# Side-chain requirements of a minibinder for a Brevibacillus Ig-like domain

A helical binder approaching a surface of strands and loops has to cover nonpolar side chains while leaving nearby polar groups and backbone edges with hydrogen-bond partners. A 69-residue minibinder faces this problem on an Ig-like domain-containing protein from Brevibacillus, of which the sequence below may be a single domain.

Target: MLQTPLSFVNSPYDFSNSFTDPDGDPLTYSIAILDSSIGEVSINSITGVATFKPLKVGETTVTITANDGISGKASYSFTFKVFE

Starting binder: MNDEDYLVELGKKYTSLSEDKLRELAKKAIAEVAKSKGKYEDDEEYIDYLAFTFFNFIGDEEEKRERAQ

All structures and binding effects described here are computational predictions, not experimental measurements. Each design is made from the running best, initially the starting binder, and is compared with it.

## Helix 3 and the neighbouring helix 2

Design 1 changes binder aspartate 48 to valine, replacing a helix 3 residue that rests against target Pro12. It ranks far worse, and the complex has no reliable predicted arrangement. Valine removes a charge and is a poor helix former, and either effect could be responsible.

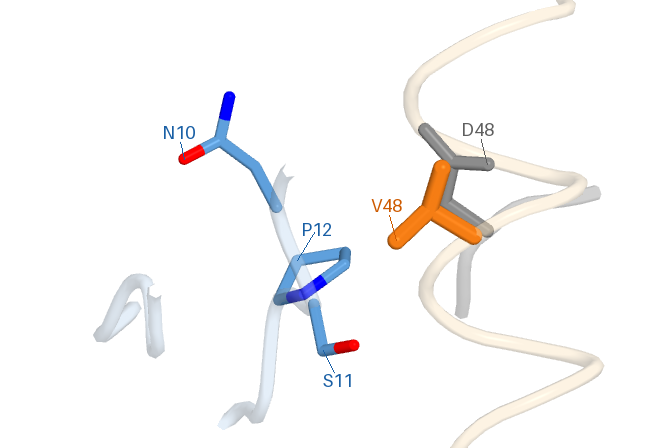
Aspartate 48 to valine, overlaid on the earlier design's pose near target Asn10, Ser11 and Pro12, with the old side chain gray, the new one orange and target residues blue. The close-ups each come from a single predicted structure, whose polar contacts are dashed; the text follows the consensus of the predictions, so the two can differ.

Design 2 takes binder phenylalanine 52 to serine. The ring sits among target Leu2, Gln3, Thr4, Ser11, Tyr13, Phe80 and the target's own Phe52. Predicted affinity is lower, and the binder's placement becomes uncertain. Serine is probably too small and polar to fill this pocket.

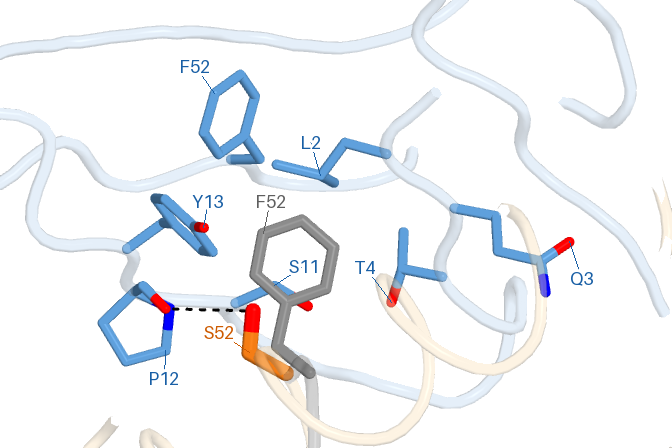
Phenylalanine 52 to serine, with target Leu2, Tyr13 and Phe52 among the surrounding residues.

Design 3 combines serine 36 to asparagine with aspartate 48 to tyrosine. Binder Ser36, in helix 2, hydrogen-bonds to target Asp14 and Asn17, while Asp48 touches target Pro12. The pair underperforms badly in silico and yields no dependable pose. Either larger side chain could crowd the interface, but their effects cannot be separated.

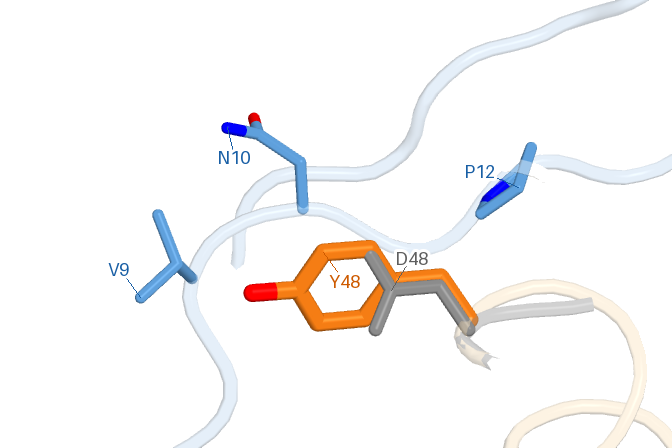
Aspartate 48 to tyrosine beside target Val9, Asn10 and Pro12.

## The patch around target Pro5 and Phe8

In design 4, binder phenylalanine 55 becomes histidine. This helix 3 residue lies against target Pro5, Phe8 and Phe83, and makes a backbone hydrogen bond to Gln3. The ranking is essentially unchanged, and the substitution is not kept. Histidine preserves all these contacts, suggesting that the patch tolerates a smaller, more polar ring.

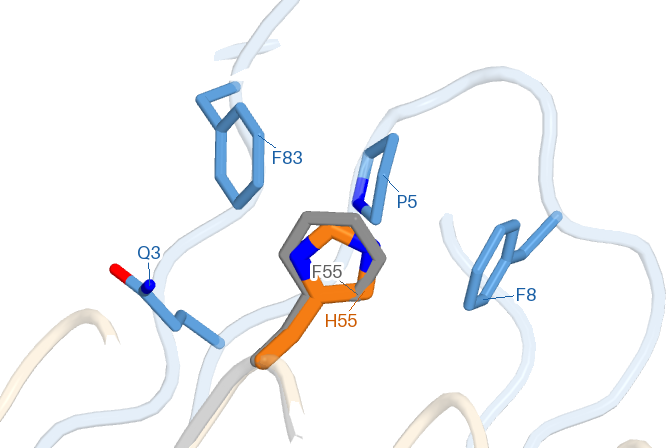
Phenylalanine 55 to histidine among target Gln3, Pro5, Phe8 and Phe83.

Design 5 changes the same phenylalanine 55 to methionine, again removing the ring from that patch. It ranks better and becomes the running best. Met55 keeps the same partners, while binder Tyr14 loses contact with target Glu84, as it also does with histidine. The contacts do not explain the gain, although a flexible nonpolar chain may fit more comfortably than a ring.

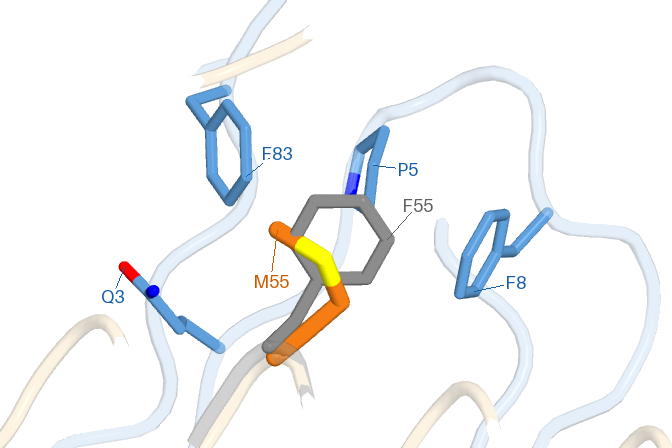
Phenylalanine 55 to methionine among target Gln3, Pro5, Phe8 and Phe83.

Design 6 substitutes that residue, still on target Pro5, Phe8 and Phe83, once more: methionine 55 to tryptophan. Predicted affinity falls sharply, and no trustworthy binding mode emerges. Since phenylalanine, histidine and methionine are all accommodated, the indole probably exceeds the available space.

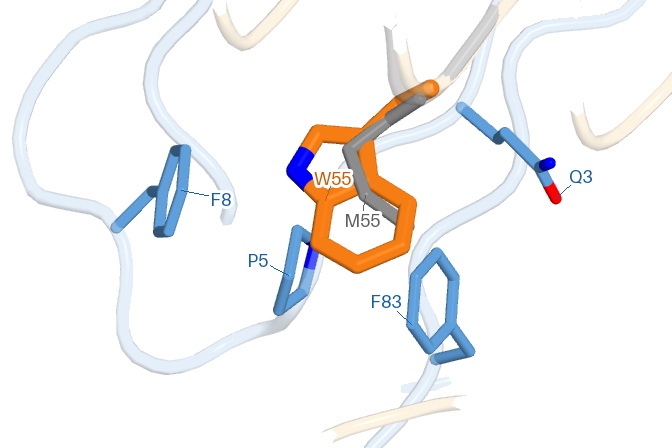
Methionine 55 to tryptophan near target Gln3, Pro5, Phe8 and Phe83.

## The surface around target Pro12 and Asp14, and its flanks

Design 7 changes binder glutamate 32 to glycine in helix 2, where the glutamate only grazes target Asn17. The substitution is predicted to destabilize the complex. Glycine makes no lasting target contact, and binder Phe52 loses target Phe80, although binder Glu45 reaches target Pro12 and binder Tyr49 bonds to the target Asp14 backbone. Glycine may loosen the helix that carries Ser36.

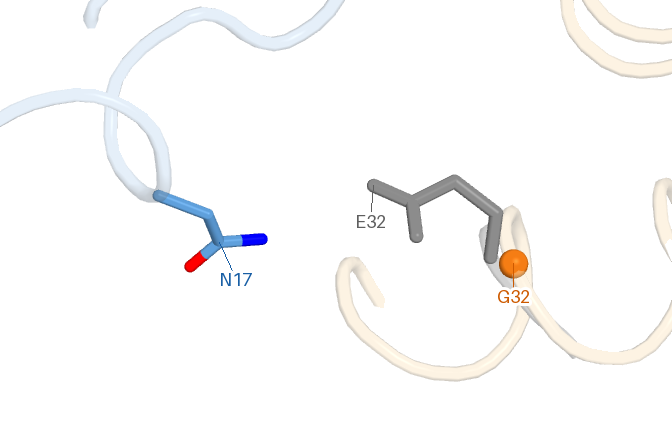
Glutamate 32 to glycine near target Asn17.

In design 8, binder tyrosine 49 to serine removes a helix 3 ring lying on target Pro12 and Tyr13. This design outperforms the running best in silico and replaces it. Ser49 retains only Pro12. Binder Leu10 now meets target Phe8 and binder Glu45 meets Pro12, while binder Lys39 stops packing against target Asp14. Removing bulk may let the helices settle more favourably on the target.

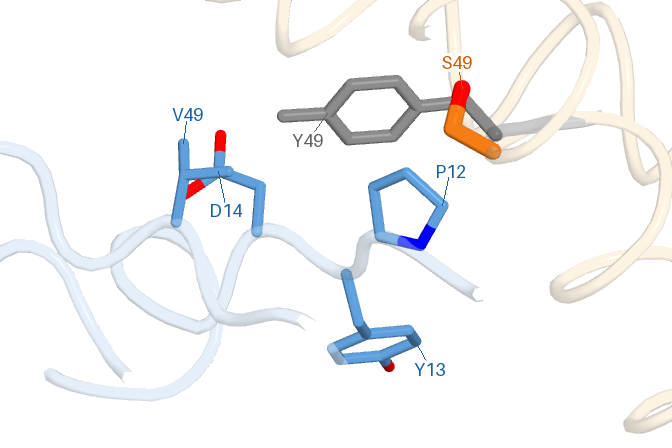
Tyrosine 49 to serine beside target Pro12, Tyr13, Asp14 and Val49.

Design 9 changes binder tyrosine 40 to phenylalanine, at a loop position touching target Pro12 and Val49. It ranks about level and is not retained. Phe40 keeps Val49 but loses Pro12, binder Lys39 leaves Val49, and binder Ser49 gains a hydrogen bond to the Pro12 backbone. The tyrosine hydroxyl appears dispensable.

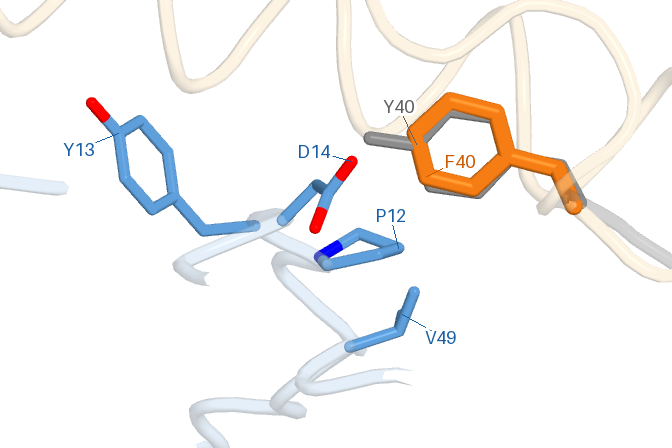
Tyrosine 40 to phenylalanine near target Pro12, Tyr13, Asp14 and Val49.

Design 10 takes binder leucine 10 to phenylalanine in helix 1, where the leucine abuts target Phe8. Predicted affinity is much lower. The new ring still touches Phe8, and binder Lys39 regains its packing on target Asp14. However, binder Tyr14 loses its hydrogen bond to target Ser7, and Met55 separates from target Pro5 and Phe8. The extra bulk seems to prise this side of the interface open.

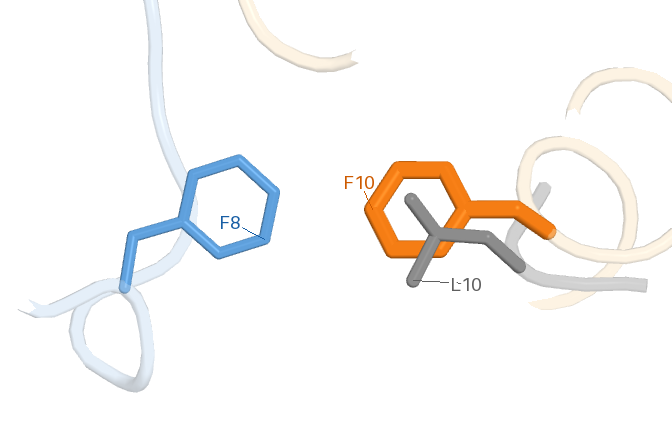
Leucine 10 to phenylalanine against target Phe8.

Design 11, glutamate 45 to aspartate, shortens a binder side chain in helix 3 that contacts target Pro12. It ranks worse. Asp45 still touches Pro12, so the contacts offer no explanation. Aspartate's lower helix propensity, or a charge held closer to the backbone, may be the cause.

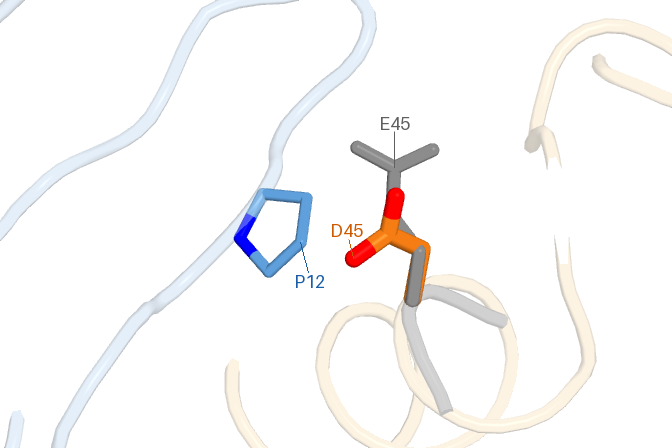
Glutamate 45 to aspartate beside target Pro12.

Design 12 changes binder serine 36 to isoleucine, removing the hydroxyl that bonds to target Asp14 and Asn17. The result underperforms in silico. Ile36 still packs against Asp14 but makes neither hydrogen bond, and binder Phe52 loses target Phe80. Covering a carboxylate with hydrocarbon while taking away its partner is probably costly.

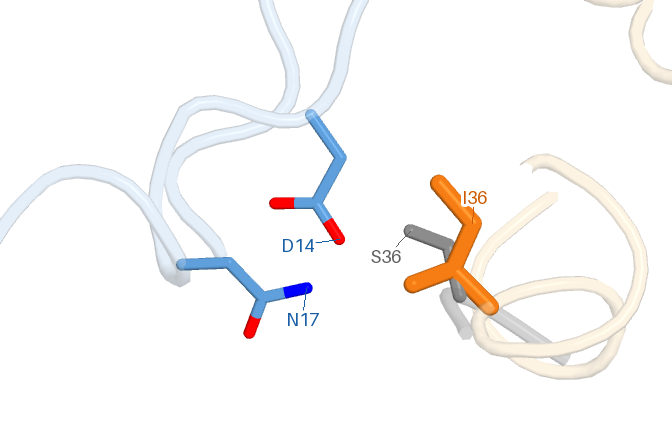
Serine 36 to isoleucine near target Asp14 and Asn17.

## Target Tyr13 and the adjoining strands

Design 13 pairs lysine 12 to phenylalanine with threonine 53 to arginine. Binder Lys12, in helix 1, has no persistent target contact, and Thr53, in helix 3, only brushes target Tyr13. Together the substitutions are predicted to stabilize the complex, and both enter the running best. Phe12 stays off the target, whereas Arg53 lies along Tyr13 and hydrogen-bonds to the target Asp14 backbone. Binder Tyr40 also bonds to that backbone and binder Tyr14 gains target Phe8, while binder Lys39 and Phe52 lose target Val49 and Phe80, respectively. Arginine's reach offers a plausible explanation, but neither substitution is tested alone, so neither can be credited.

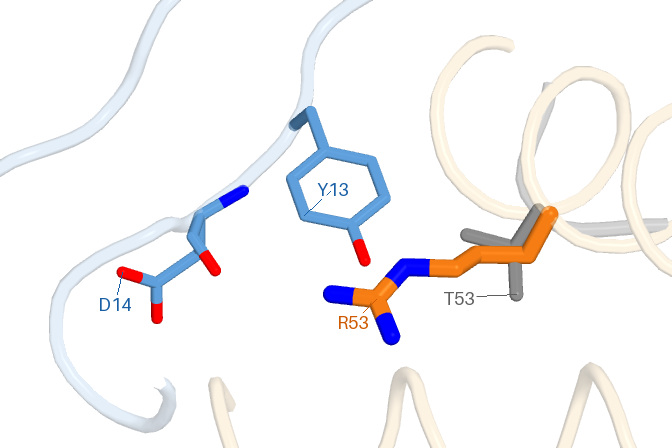
Threonine 53 to arginine beside target Tyr13 and Asp14.

Design 14 changes binder tyrosine 40 to leucine. The tyrosine now touches target Pro12 and Val49 and bonds to the Asp14 backbone. Predicted affinity hardly moves, and the running best stands. Leu40 keeps only Val49, while binder Tyr14 loses target Phe8 and Ser49 loses Pro12. As with phenylalanine, nonpolar contact with Val49 seems sufficient here.

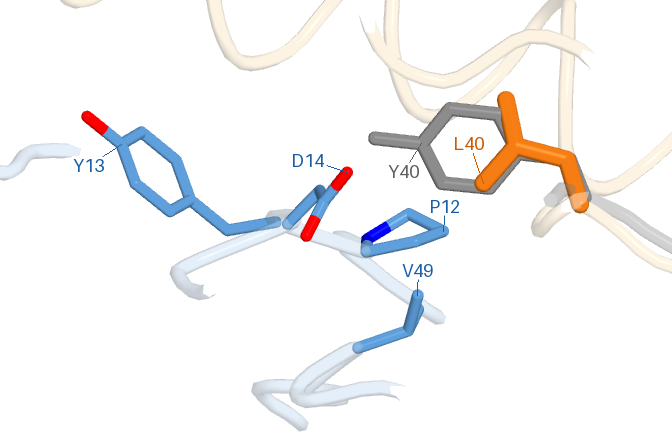
Tyrosine 40 to leucine near target Pro12, Tyr13, Asp14 and Val49.

In design 15, binder glutamate 45 to alanine trims the side chain that rests on target Pro12. The two designs rank alike, so the glutamate stays. Ala45 scarcely reaches Pro12, implying that this contact and the charge contribute little. Alanine and glutamate both favour helices, which may explain why aspartate differs from them.

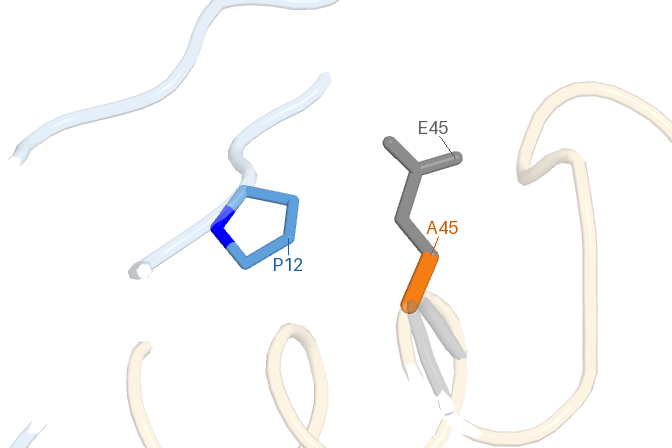
Glutamate 45 to alanine beside target Pro12.

Design 16 takes binder asparagine 56 to leucine. This helix 3 amide touches target Leu2 and hydrogen-bonds to the Gln3 backbone. The substitution lowers predicted affinity. Leu56 packs against Leu2, Gln3 and Tyr13 but cannot make the hydrogen bond. Binder Met55 also loses its backbone bond to Gln3, binder Phe52 loses Gln3, and binder Tyr14 loses target Phe83. Added nonpolar contact apparently cannot replace polar pairing with this strand.

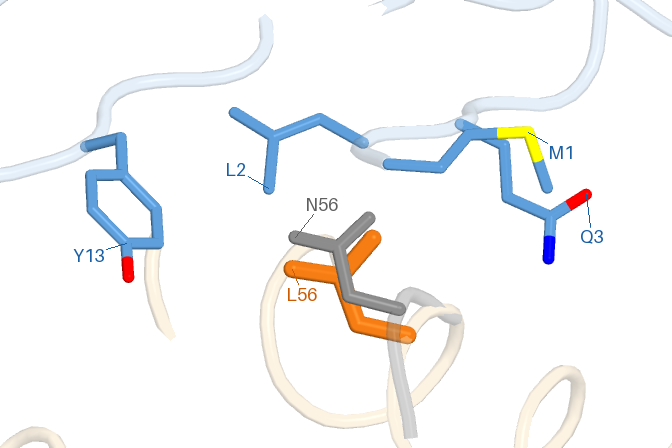
Asparagine 56 to leucine among target Met1, Leu2, Gln3 and Tyr13.

Design 17 combines glutamate 45 to alanine with aspartate 60 to glutamate. Binder Glu45 contacts target Pro12, and Asp60, further along helix 3, makes only glancing contact with target Met1. The pair performs comparably in silico and is not carried forward. Ala45 again just grazes Pro12, and Glu60 has no stable target partner. Both positions appear peripheral.

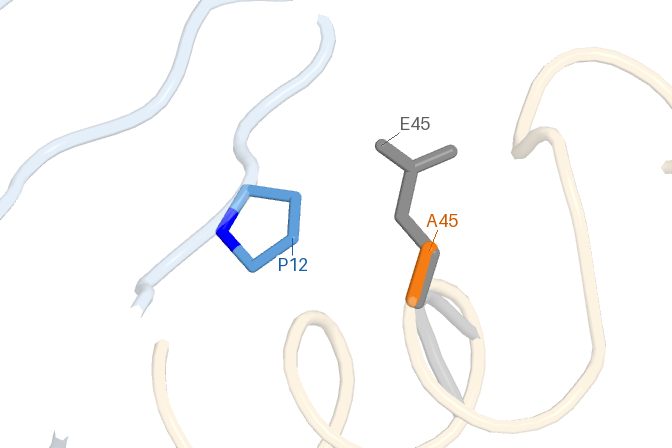
Glutamate 45 to alanine next to target Pro12.

Design 18 changes binder serine 36 to valine, where the serine now both touches and hydrogen-bonds to target Asp14. It ranks worse. Val36 retains the packing without the bond. Since valine and the larger isoleucine both underperform, the missing hydroxyl is a likely common cause, though branching near the backbone may contribute.

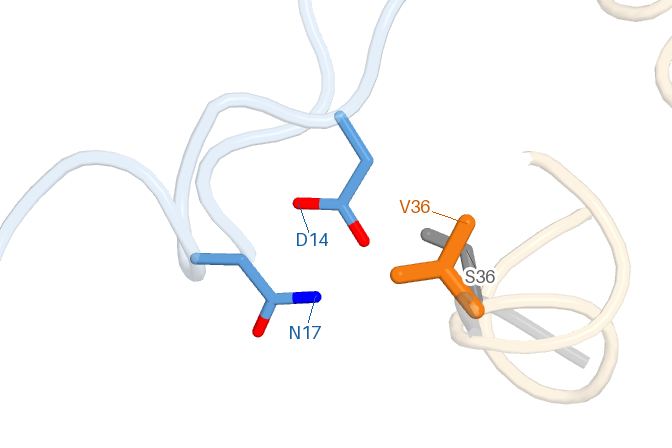
Serine 36 to valine near target Asp14 and Asn17.

Design 19 takes binder phenylalanine 52 to methionine, in the pocket lined by target Leu2, Gln3, Thr4, Ser11, Tyr13 and Phe52. The substitution is predicted to destabilize the complex severely. Met52 loses Gln3 and Thr4, and binder Tyr40 loses both target Pro12 and its bond to the Asp14 backbone. Taken with the serine result, this suggests that the pocket needs a broad, rigid ring.

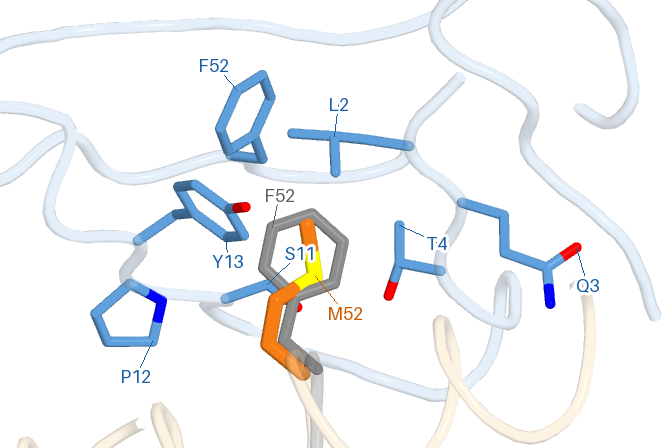
Phenylalanine 52 to methionine, with target Leu2, Gln3, Thr4, Tyr13 and Phe52 among the surrounding residues.

## The interface as a whole

The best design overall is design 13, which carries lysine 12 to phenylalanine, tyrosine 49 to serine, threonine 53 to arginine and phenylalanine 55 to methionine. It ranks far better than the starting binder, and its interface is predicted with confidence.

Final binder: MNDEDYLVELGFKYTSLSEDKLRELAKKAIAEVAKSKGKYEDDEEYIDSLAFRFMNFIGDEEEKRERAQ

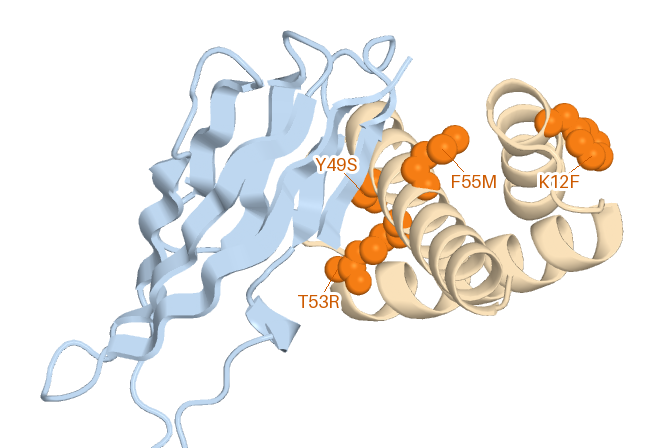
The final complex, with the target pale blue, the binder pale orange and side chains that differ from the start shown as orange spheres.

The predictions favour an aromatic anchor at binder position 52, surrounded by closely fitted side chains. Methionine suits position 55, over target Pro5 and Phe8, and leucine suits position 10, while a small serine is preferred to tyrosine at 49. Among polar residues, they favour Ser36 facing target Asp14, Asn56 bonding to the target Gln3 backbone, and retention of Asp48 beside target Pro12. Arg53 is supported only together with Phe12. Binder Tyr14, bonded to target Ser7, and Lys39, in a salt bridge with target Asp14, also form part of the interface but are not varied.

Position 40 accepts either phenylalanine or leucine, and position 45 accepts alanine. The predictions disfavour added bulk at 10, tryptophan at 55, loss of the ring at 52, glycine at 32, aspartate at 45, and nonpolar replacements for the polar side chains at 36, 48 and 56.